A binder for the flagellar assembly factor FliW from Jeotgalibacillus faces a site built largely of loops, where oily side chains mingle with charged ones. Burying oily surface pays, but polar groups stripped of water need new partners. All structures and binding effects here are computed, not measured.

Target: MQTKYHGEIELDKISIITFDEGIPGFPNHKSFVLLPIEQDIAFSVLQSTDEPGIAFIIVNPFDFKPDYEVDIPDHVVAALEIERPDQVEIFTILTVHSPFENTTANLQAPVVVNIIKRKAKQLIINDSSYTPKHSIFKPKHLPVQEGK

Starting minibinder: MSEKKKEIRKEAKELLKLLGLENYRNFLIPVKDEETGESILEVKDIPGLSEKAQYLLIAVVYFKDYPMTKEEEELVKEFKELKKKVEEKLKNQ

Predicted complex (target, then binder):
Amino acid sequence: MQTKYHGEIELDKISIITFDEGIPGFPNHKSFVLLPIEQDIAFSVLQSTDEPGIAFIIVNPFDFKPDYEVDIPDHVVAALEIERPDQVEIFTILTVHSPFENTTANLQAPVVVNIIKRKAKQLIINDSSYTPKHSIFKPKHLPVQEGK
Amino acid sequence: MSEKKKEIRKEAKELLKLLGLENYRNFLIPVKDEETGESILEVKDIPGLSEKAQYLLIAVVYFKDYPMTKEEEELVKEFKELKKKVEEKLKNQ
């Protein structure tokens, strides 16, 4: 299988994650794999098995926002076959910017994964306090006025 | 991927190996910002690199084909300079 960031990989050792409704903007892409970018890094890639150019860089949001909250609606709990909290892993999609310190995470639209049943869905959180472009780094000396 | 970007990435990986920083937990540390109270990731201070060069080091090592700005391209010299200094230190051991 060809991938965006990992070249050619063999699927026989990688469990597929099913998005029964796809991902918003990509409704026909229902089969993905989770690939680490490098050993021992917090960032991973959610790679479509059907299209090499469709891949999302993801991070566990609790690594940079420990007070992040996700209310999983009951219909999503049922659809993902979630039976216990330890089956659930939460990711957010990164937008990698140049310069790198401007990289953002979409806190409005977490990806919820049942790591046992291998089913996932991207949620939309209607909480106005979360943003689709949350900065994950804060430069120590960045002037506030220059980004306007 | 261009040959220039491949060479920069290779040099950045070699620098991290020489510094003993191959594990991301050694240079990306969750902290609380004292001014805002928000939890953020802080880049570990690496003597010999500017703050922006430290962010760039992460970007080129971990994100294949990372598109550098012109400003970031100028920071690559800091990787080369620090790598030379560390290599000289190791030769004197």

Each candidate changes the template, the best binder so far, and is compared with it. Only improvements carry forward. The starting binder has no reliable placement on FliW, so its contacts are unknown.

Q: What does Tyr66→Trp do in a binder loop?

A: The candidate is predicted to bind more weakly. The larger ring yields no dependable pose, so contacts cannot say why.

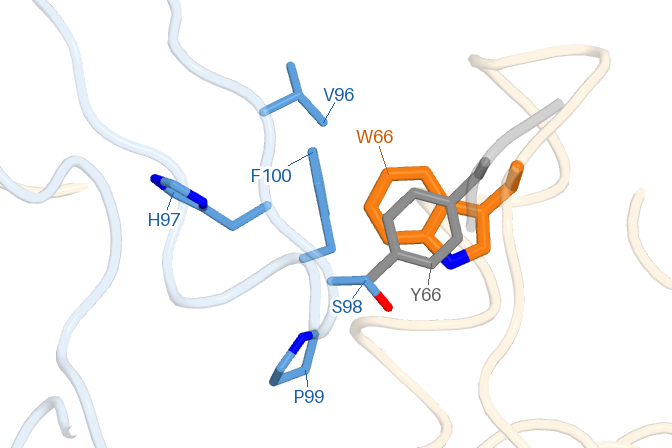
Tyr66→Trp near target Val96 to Phe100, with old side chains gray, new ones orange and target residues blue. Each close-up shows one of several predicted models, with close polar atoms joined by dashes; the discussion ignores those that don't recur across predictions.

Q: How does Leu28→Asn fare in the binder's first strand?

A: Computed binding goes down, and placement stays uncertain. A polar amide may replace useful oily surface poorly.

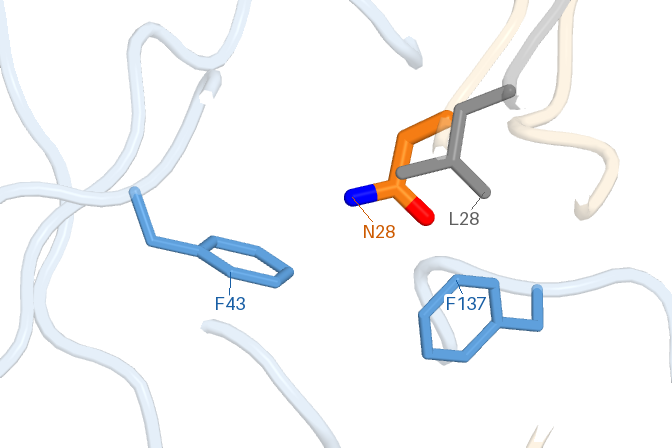
Leu28→Asn near target Phe43 and Phe137.

Q: What about Ile58→Trp and Val61→Phe in the second helix, with Phe63→Trp just beyond?

A: Together they are expected to hurt. The added bulk produces no trustworthy pose, and blame cannot be divided.

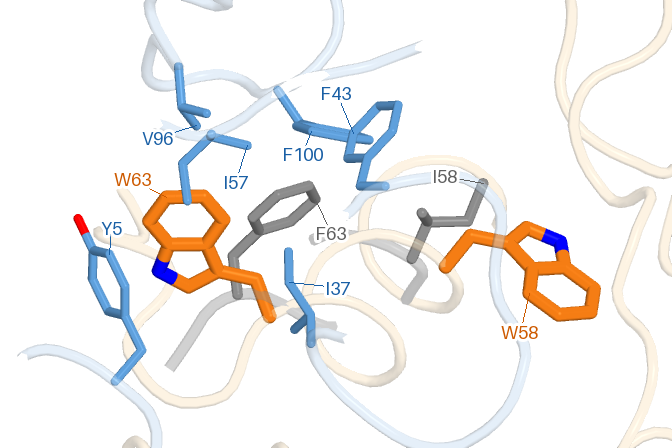
Phe63→Trp and Ile58→Trp near target Ile37, Phe43 and Phe100.

Q: Does the loop change Glu35→Trp matter?

A: It is predicted to be harmless but no help. The pose remains unsettled and the template stays.

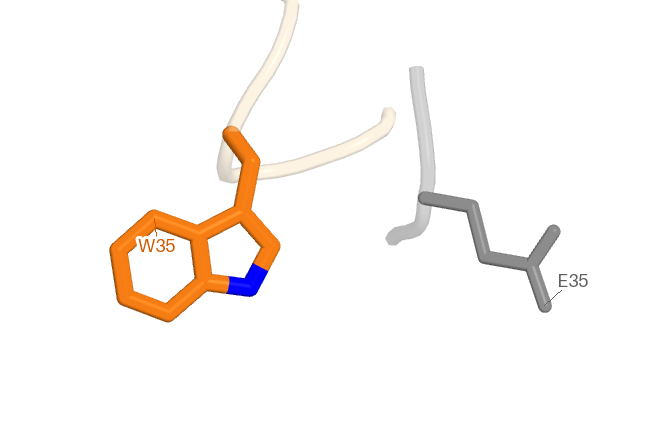
Glu35→Trp, with the old binder laid onto the new pose and no target residue close enough to draw.

Q: What follows from Glu51→Lys in the second helix, Lys64→Arg in a loop and Glu72→Arg in the third helix?

A: This more positive binder is predicted to bind more weakly. No reliable contacts explain it.

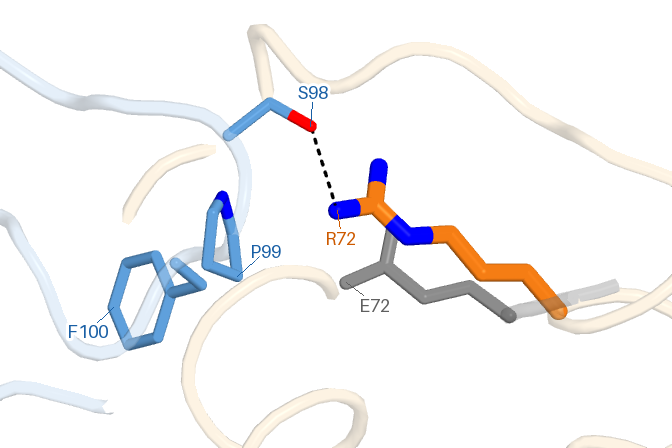
Glu72→Arg near target Ser98, Pro99 and Phe100, with the old binder laid onto the new pose.

Q: And Lys13→Asn in the first helix, with Glu51→Gly and Tyr55→Asn in the second?

A: The set is predicted to be harmful, with placement still unclear. Glycine and asparagine generally suit helices poorly, which may contribute.

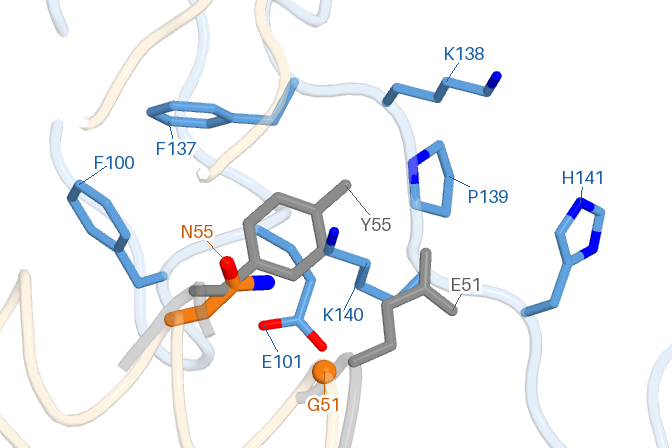
Tyr55→Asn and Glu51→Gly near target Phe100, Glu101 and Phe137 to His141.

Q: What does Glu42→Arg do in the second strand?

A: Computed binding goes up, and this becomes the template. The binder now has a credible pose, though Arg42 holds no consistent target contact. The charge reversal may act indirectly, but contacts leave the gain unexplained.

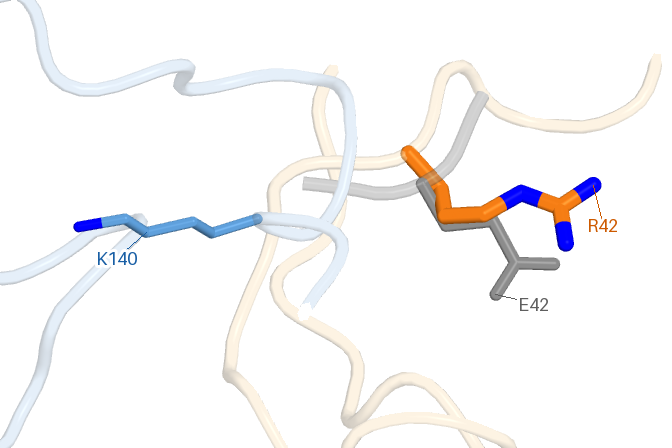
Glu42→Arg near target Lys140.

Q: Binder Glu72 touches target Pro99, hydrogen-bonds to the Phe100 backbone and sits near the like-charged Glu101. What does Glu72→Arg do alone?

A: It is predicted to be severely damaging, and the pose becomes unreliable. Glutamate's fit and hydrogen bond apparently matter more than relieving repulsion.

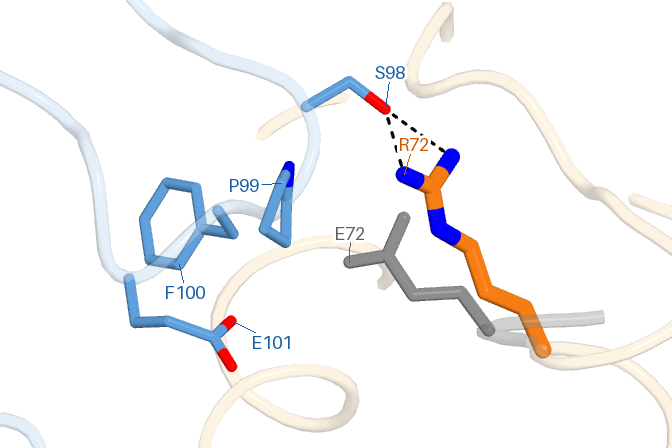
Glu72→Arg near target Ser98 to Glu101.

Q: Binder Tyr66 lies against target Val96, Ser98 and Phe100, hydrogen-bonding to Ser98 and the His97 and Phe100 backbones. What about Tyr66→Gly?

A: Computed binding drops sharply, and no firm pose survives. Since tryptophan also fared poorly, this spot probably needs tyrosine's particular shape and hydroxyl.

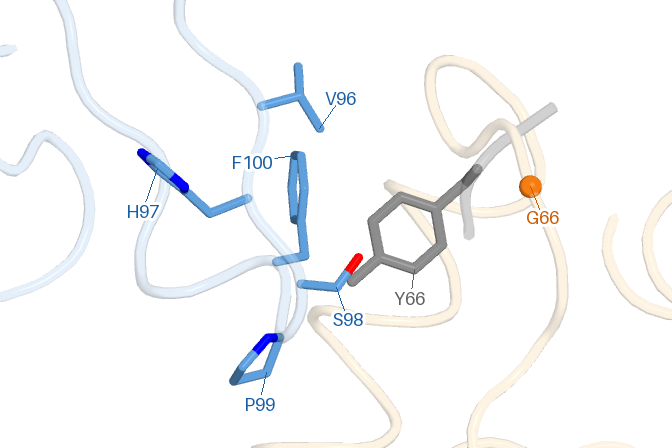
Tyr66→Gly, laid onto the earlier pose, near target Val96 to Phe100.

Q: Binder Ile40, in the second strand, rests against target Lys138 and Pro139. What does Ile40→Gly do?

A: The candidate is predicted to bind far more tightly and becomes the template. Gly40 makes a backbone hydrogen bond with target Phe64. Target Lys138 gains a salt bridge to binder Glu38, and its backbone hydrogen-bonds to binder Leu41 and Arg42. Removing the branched side chain likely lets the strand settle close enough for backbone pairing.

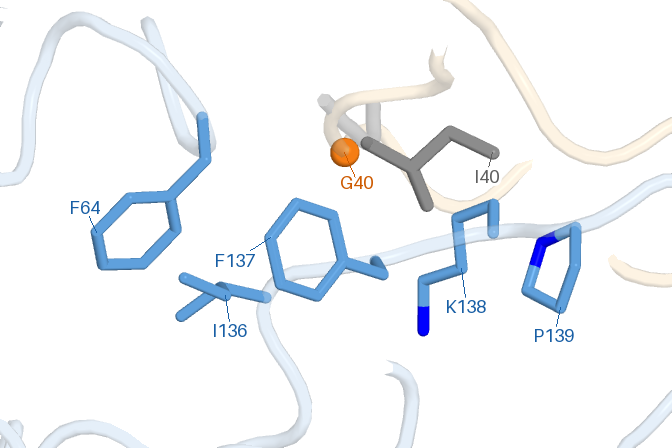
Ile40→Gly near target Phe64 and Ile136 to Pro139.

Q: Binder Thr69, in a loop, touches target Ser98. Does Thr69→Ser matter?

A: It is predicted to be tolerated, without gain, so threonine stays. Target Ser98 hydrogen-bonds to the new serine's backbone and to binder Glu72, perhaps offsetting lost packing.

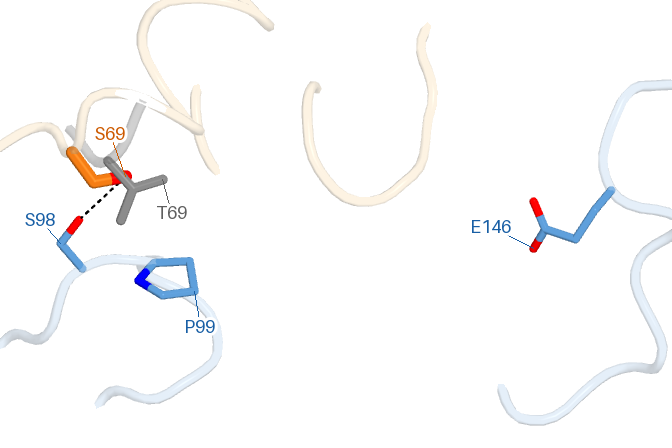
Thr69→Ser near target Ser98, Pro99 and Glu146.

Q: Binder Arg9 forms a salt bridge with target Glu38. Binder Glu51 touches target Pro139 and hydrogen-bonds to Lys140 and His141, while binder Glu72 meets target Pro99 and Phe100. What about Arg9→Lys, Glu51→Met and Glu72→Leu?

A: They are expected to hurt badly, and the pose becomes doubtful. Oily side chains cannot reproduce the glutamates' hydrogen bonds, a plausible cause, though no change is isolated.

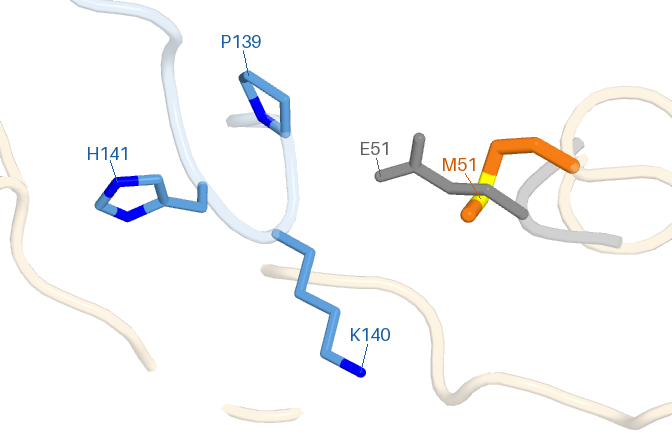
Glu51→Met near target Pro139, Lys140 and His141.

Q: The binder's own Glu38, in the second strand, pairs with target Lys138. How does Glu38→Val fare?

A: It is predicted to be harmful. Valine touches that lysine but cannot balance its charge, which probably explains the decline. Binder Glu51 also loses contacts, and new bonds to target Lys140 do not make up the difference.

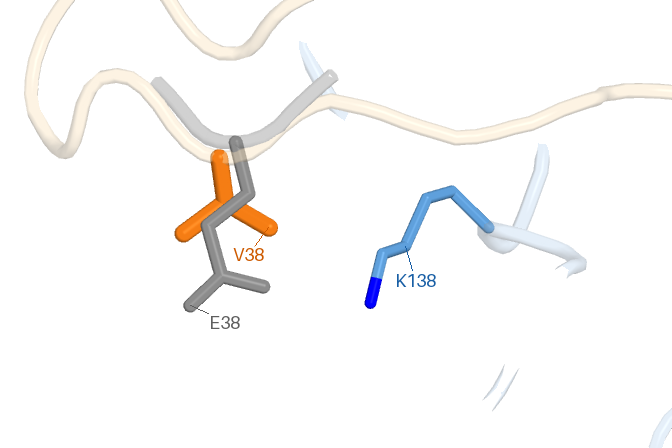
Glu38→Val near target Lys138.

Q: Binder Arg42 now bonds to the target's Lys138 backbone and touches Lys140. Binder Glu51 holds target Pro139 to His141, and binder Tyr66 covers target Val96, Ser98 and Phe100. What about Arg42→Ile, Glu51→Leu and Tyr66→His?

A: Computed binding falls steeply, leaving no dependable pose. Several hydrogen-bonding side chains are replaced at once, and any could be responsible.

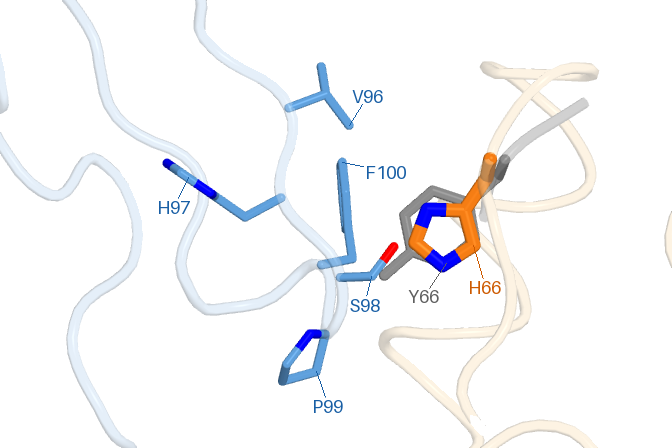
Tyr66→His near target Val96 to Phe100.

Q: Binder Phe63 nestles among target Ile37, Phe43, Ile57, Val96 and Phe100. What does Phe63→Glu do?

A: The candidate is predicted to bind much more weakly. Glutamate retains only the Val96 contact, and binder Glu51 loses its hydrogen bonds to target His141. An oily pocket likely loses its filling and receives a charge it cannot satisfy.

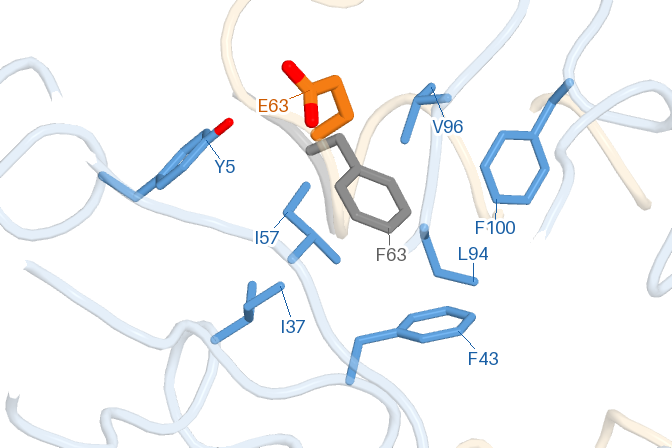
Phe63→Glu near target Ile37, Phe43, Ile57, Val96 and Phe100.

Q: Binder Asp33, in the first strand, touches target Lys138. Binder Leu41 contacts target Phe64 and Phe137 and pairs backbones with Ile136 and Lys138. Binder Glu72 still meets target Pro99 and Phe100. What about Asp33→Thr, Leu41→Arg and Glu72→Arg?

A: The combination is predicted to be very damaging. Thr33 still touches target Lys138. Arg41 gains a salt bridge with target Asp63 but leaves Phe137, and Arg72 trades the old contacts for a hydrogen bond to target Ser98. Glu72→Arg was already costly alone, so Arg41's share is unknown.

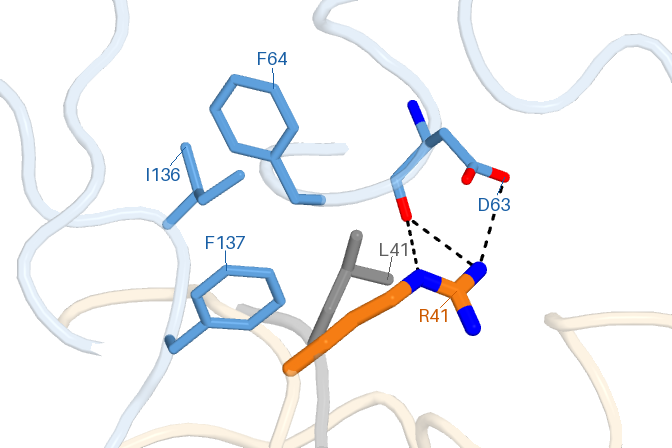
Leu41→Arg near target Asp63, Phe64, Ile136 and Phe137.

Q: In a binder loop, Pro67 bonds through its backbone to target Ser98, which Met68 only grazes. Binder Leu90, in the third helix, has no lasting target contact. What about Pro67→Glu, Met68→Leu and Leu90→Glu?

A: Together they are expected to help, and all enter the template. Glu67 keeps the backbone bond, while Leu68 and Glu90 make no persistent target contact. Binder Ser39 now touches target Pro66, and binder Arg42 leans on target Lys138 and Pro139. The benefit may be an indirect adjustment of fit, and no single change can claim it.

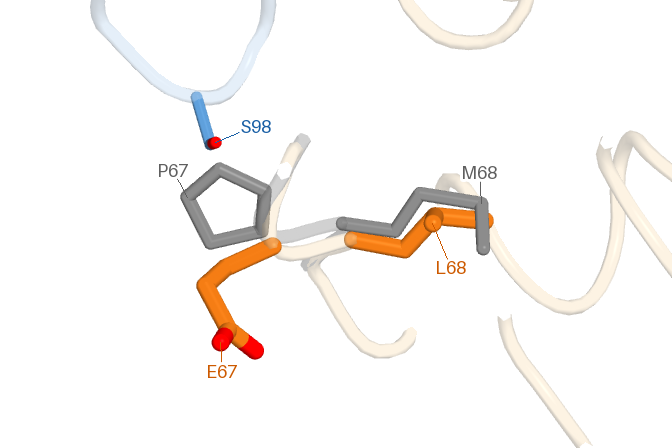
Pro67→Glu and Met68→Leu near target Ser98.

Q: Binder Leu41 still lies against target Phe64 and Phe137, its backbone paired with Ile136 and Lys138. What does Leu41→Lys do?

A: Computed binding goes down. Lysine keeps those contacts and reaches target Asp63, but binder Arg42 loses packing and binder Lys64 loses a hydrogen bond to target Tyr5. As the arginine candidate also hints, these aromatic rings probably prefer an uncharged neighbor.

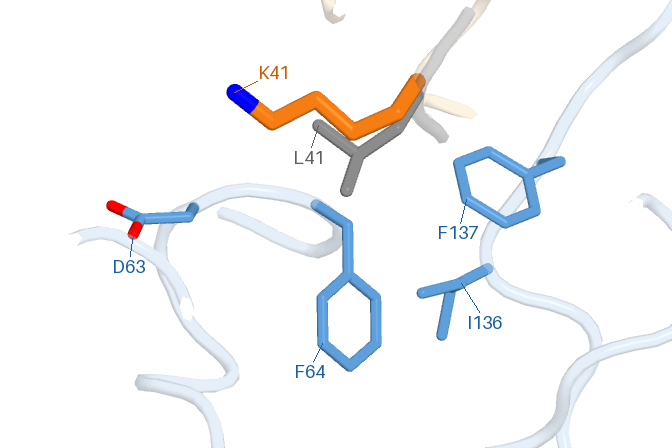
Leu41→Lys near target Asp63, Phe64, Ile136 and Phe137.

The best design carries Ile40→Gly, Glu42→Arg, Pro67→Glu, Met68→Leu and Leu90→Glu. It has a well-defined modelled interface and is predicted to bind far more tightly than the start.

Final sequence: MSEKKKEIRKEAKELLKLLGLENYRNFLIPVKDEETGESGLRVKDIPGLSEKAQYLLIAVVYFKDYELTKEEEELVKEFKELKKKVEEKEKNQ

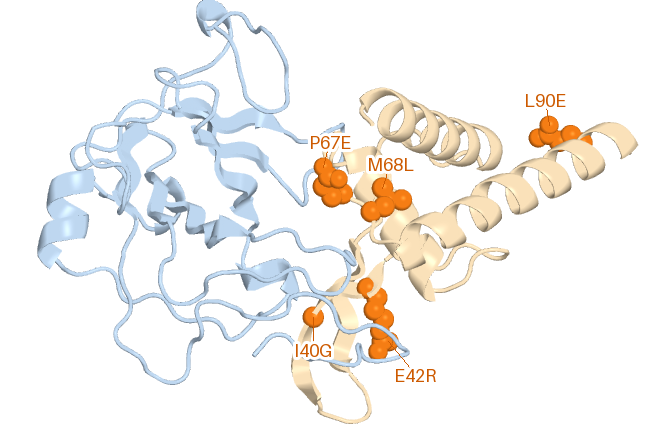
The final complex, with the target pale blue, the binder pale orange and side chains that differ from the start as orange spheres.

The predictions favor a binder strand lying close against the target's backbone, with glycine at 40, leucine at 41 against target Phe64 and Phe137, and arginine at 42 alongside target Lys138 to Lys140. They favor phenylalanine at binder 63 in the oily pocket and tyrosine at 66 against the target's Val96 to Phe100 loop. Binder Leu28 and Tyr55 add nonpolar contact in the final model, and binder Arg9 and Lys13 pair with target Glu38.

The predictions also favor binder glutamates at 38 for target Lys138 and at 72 for the Pro99 and Phe100 turn. Glutamate at 51 probably serves target Lys140 and His141, though it was never changed alone. They disfavor a bulky side chain like isoleucine at binder 40, charge at 41 or 63, replacing Tyr66, and arginine at 72, however attractive target Glu101 makes it look.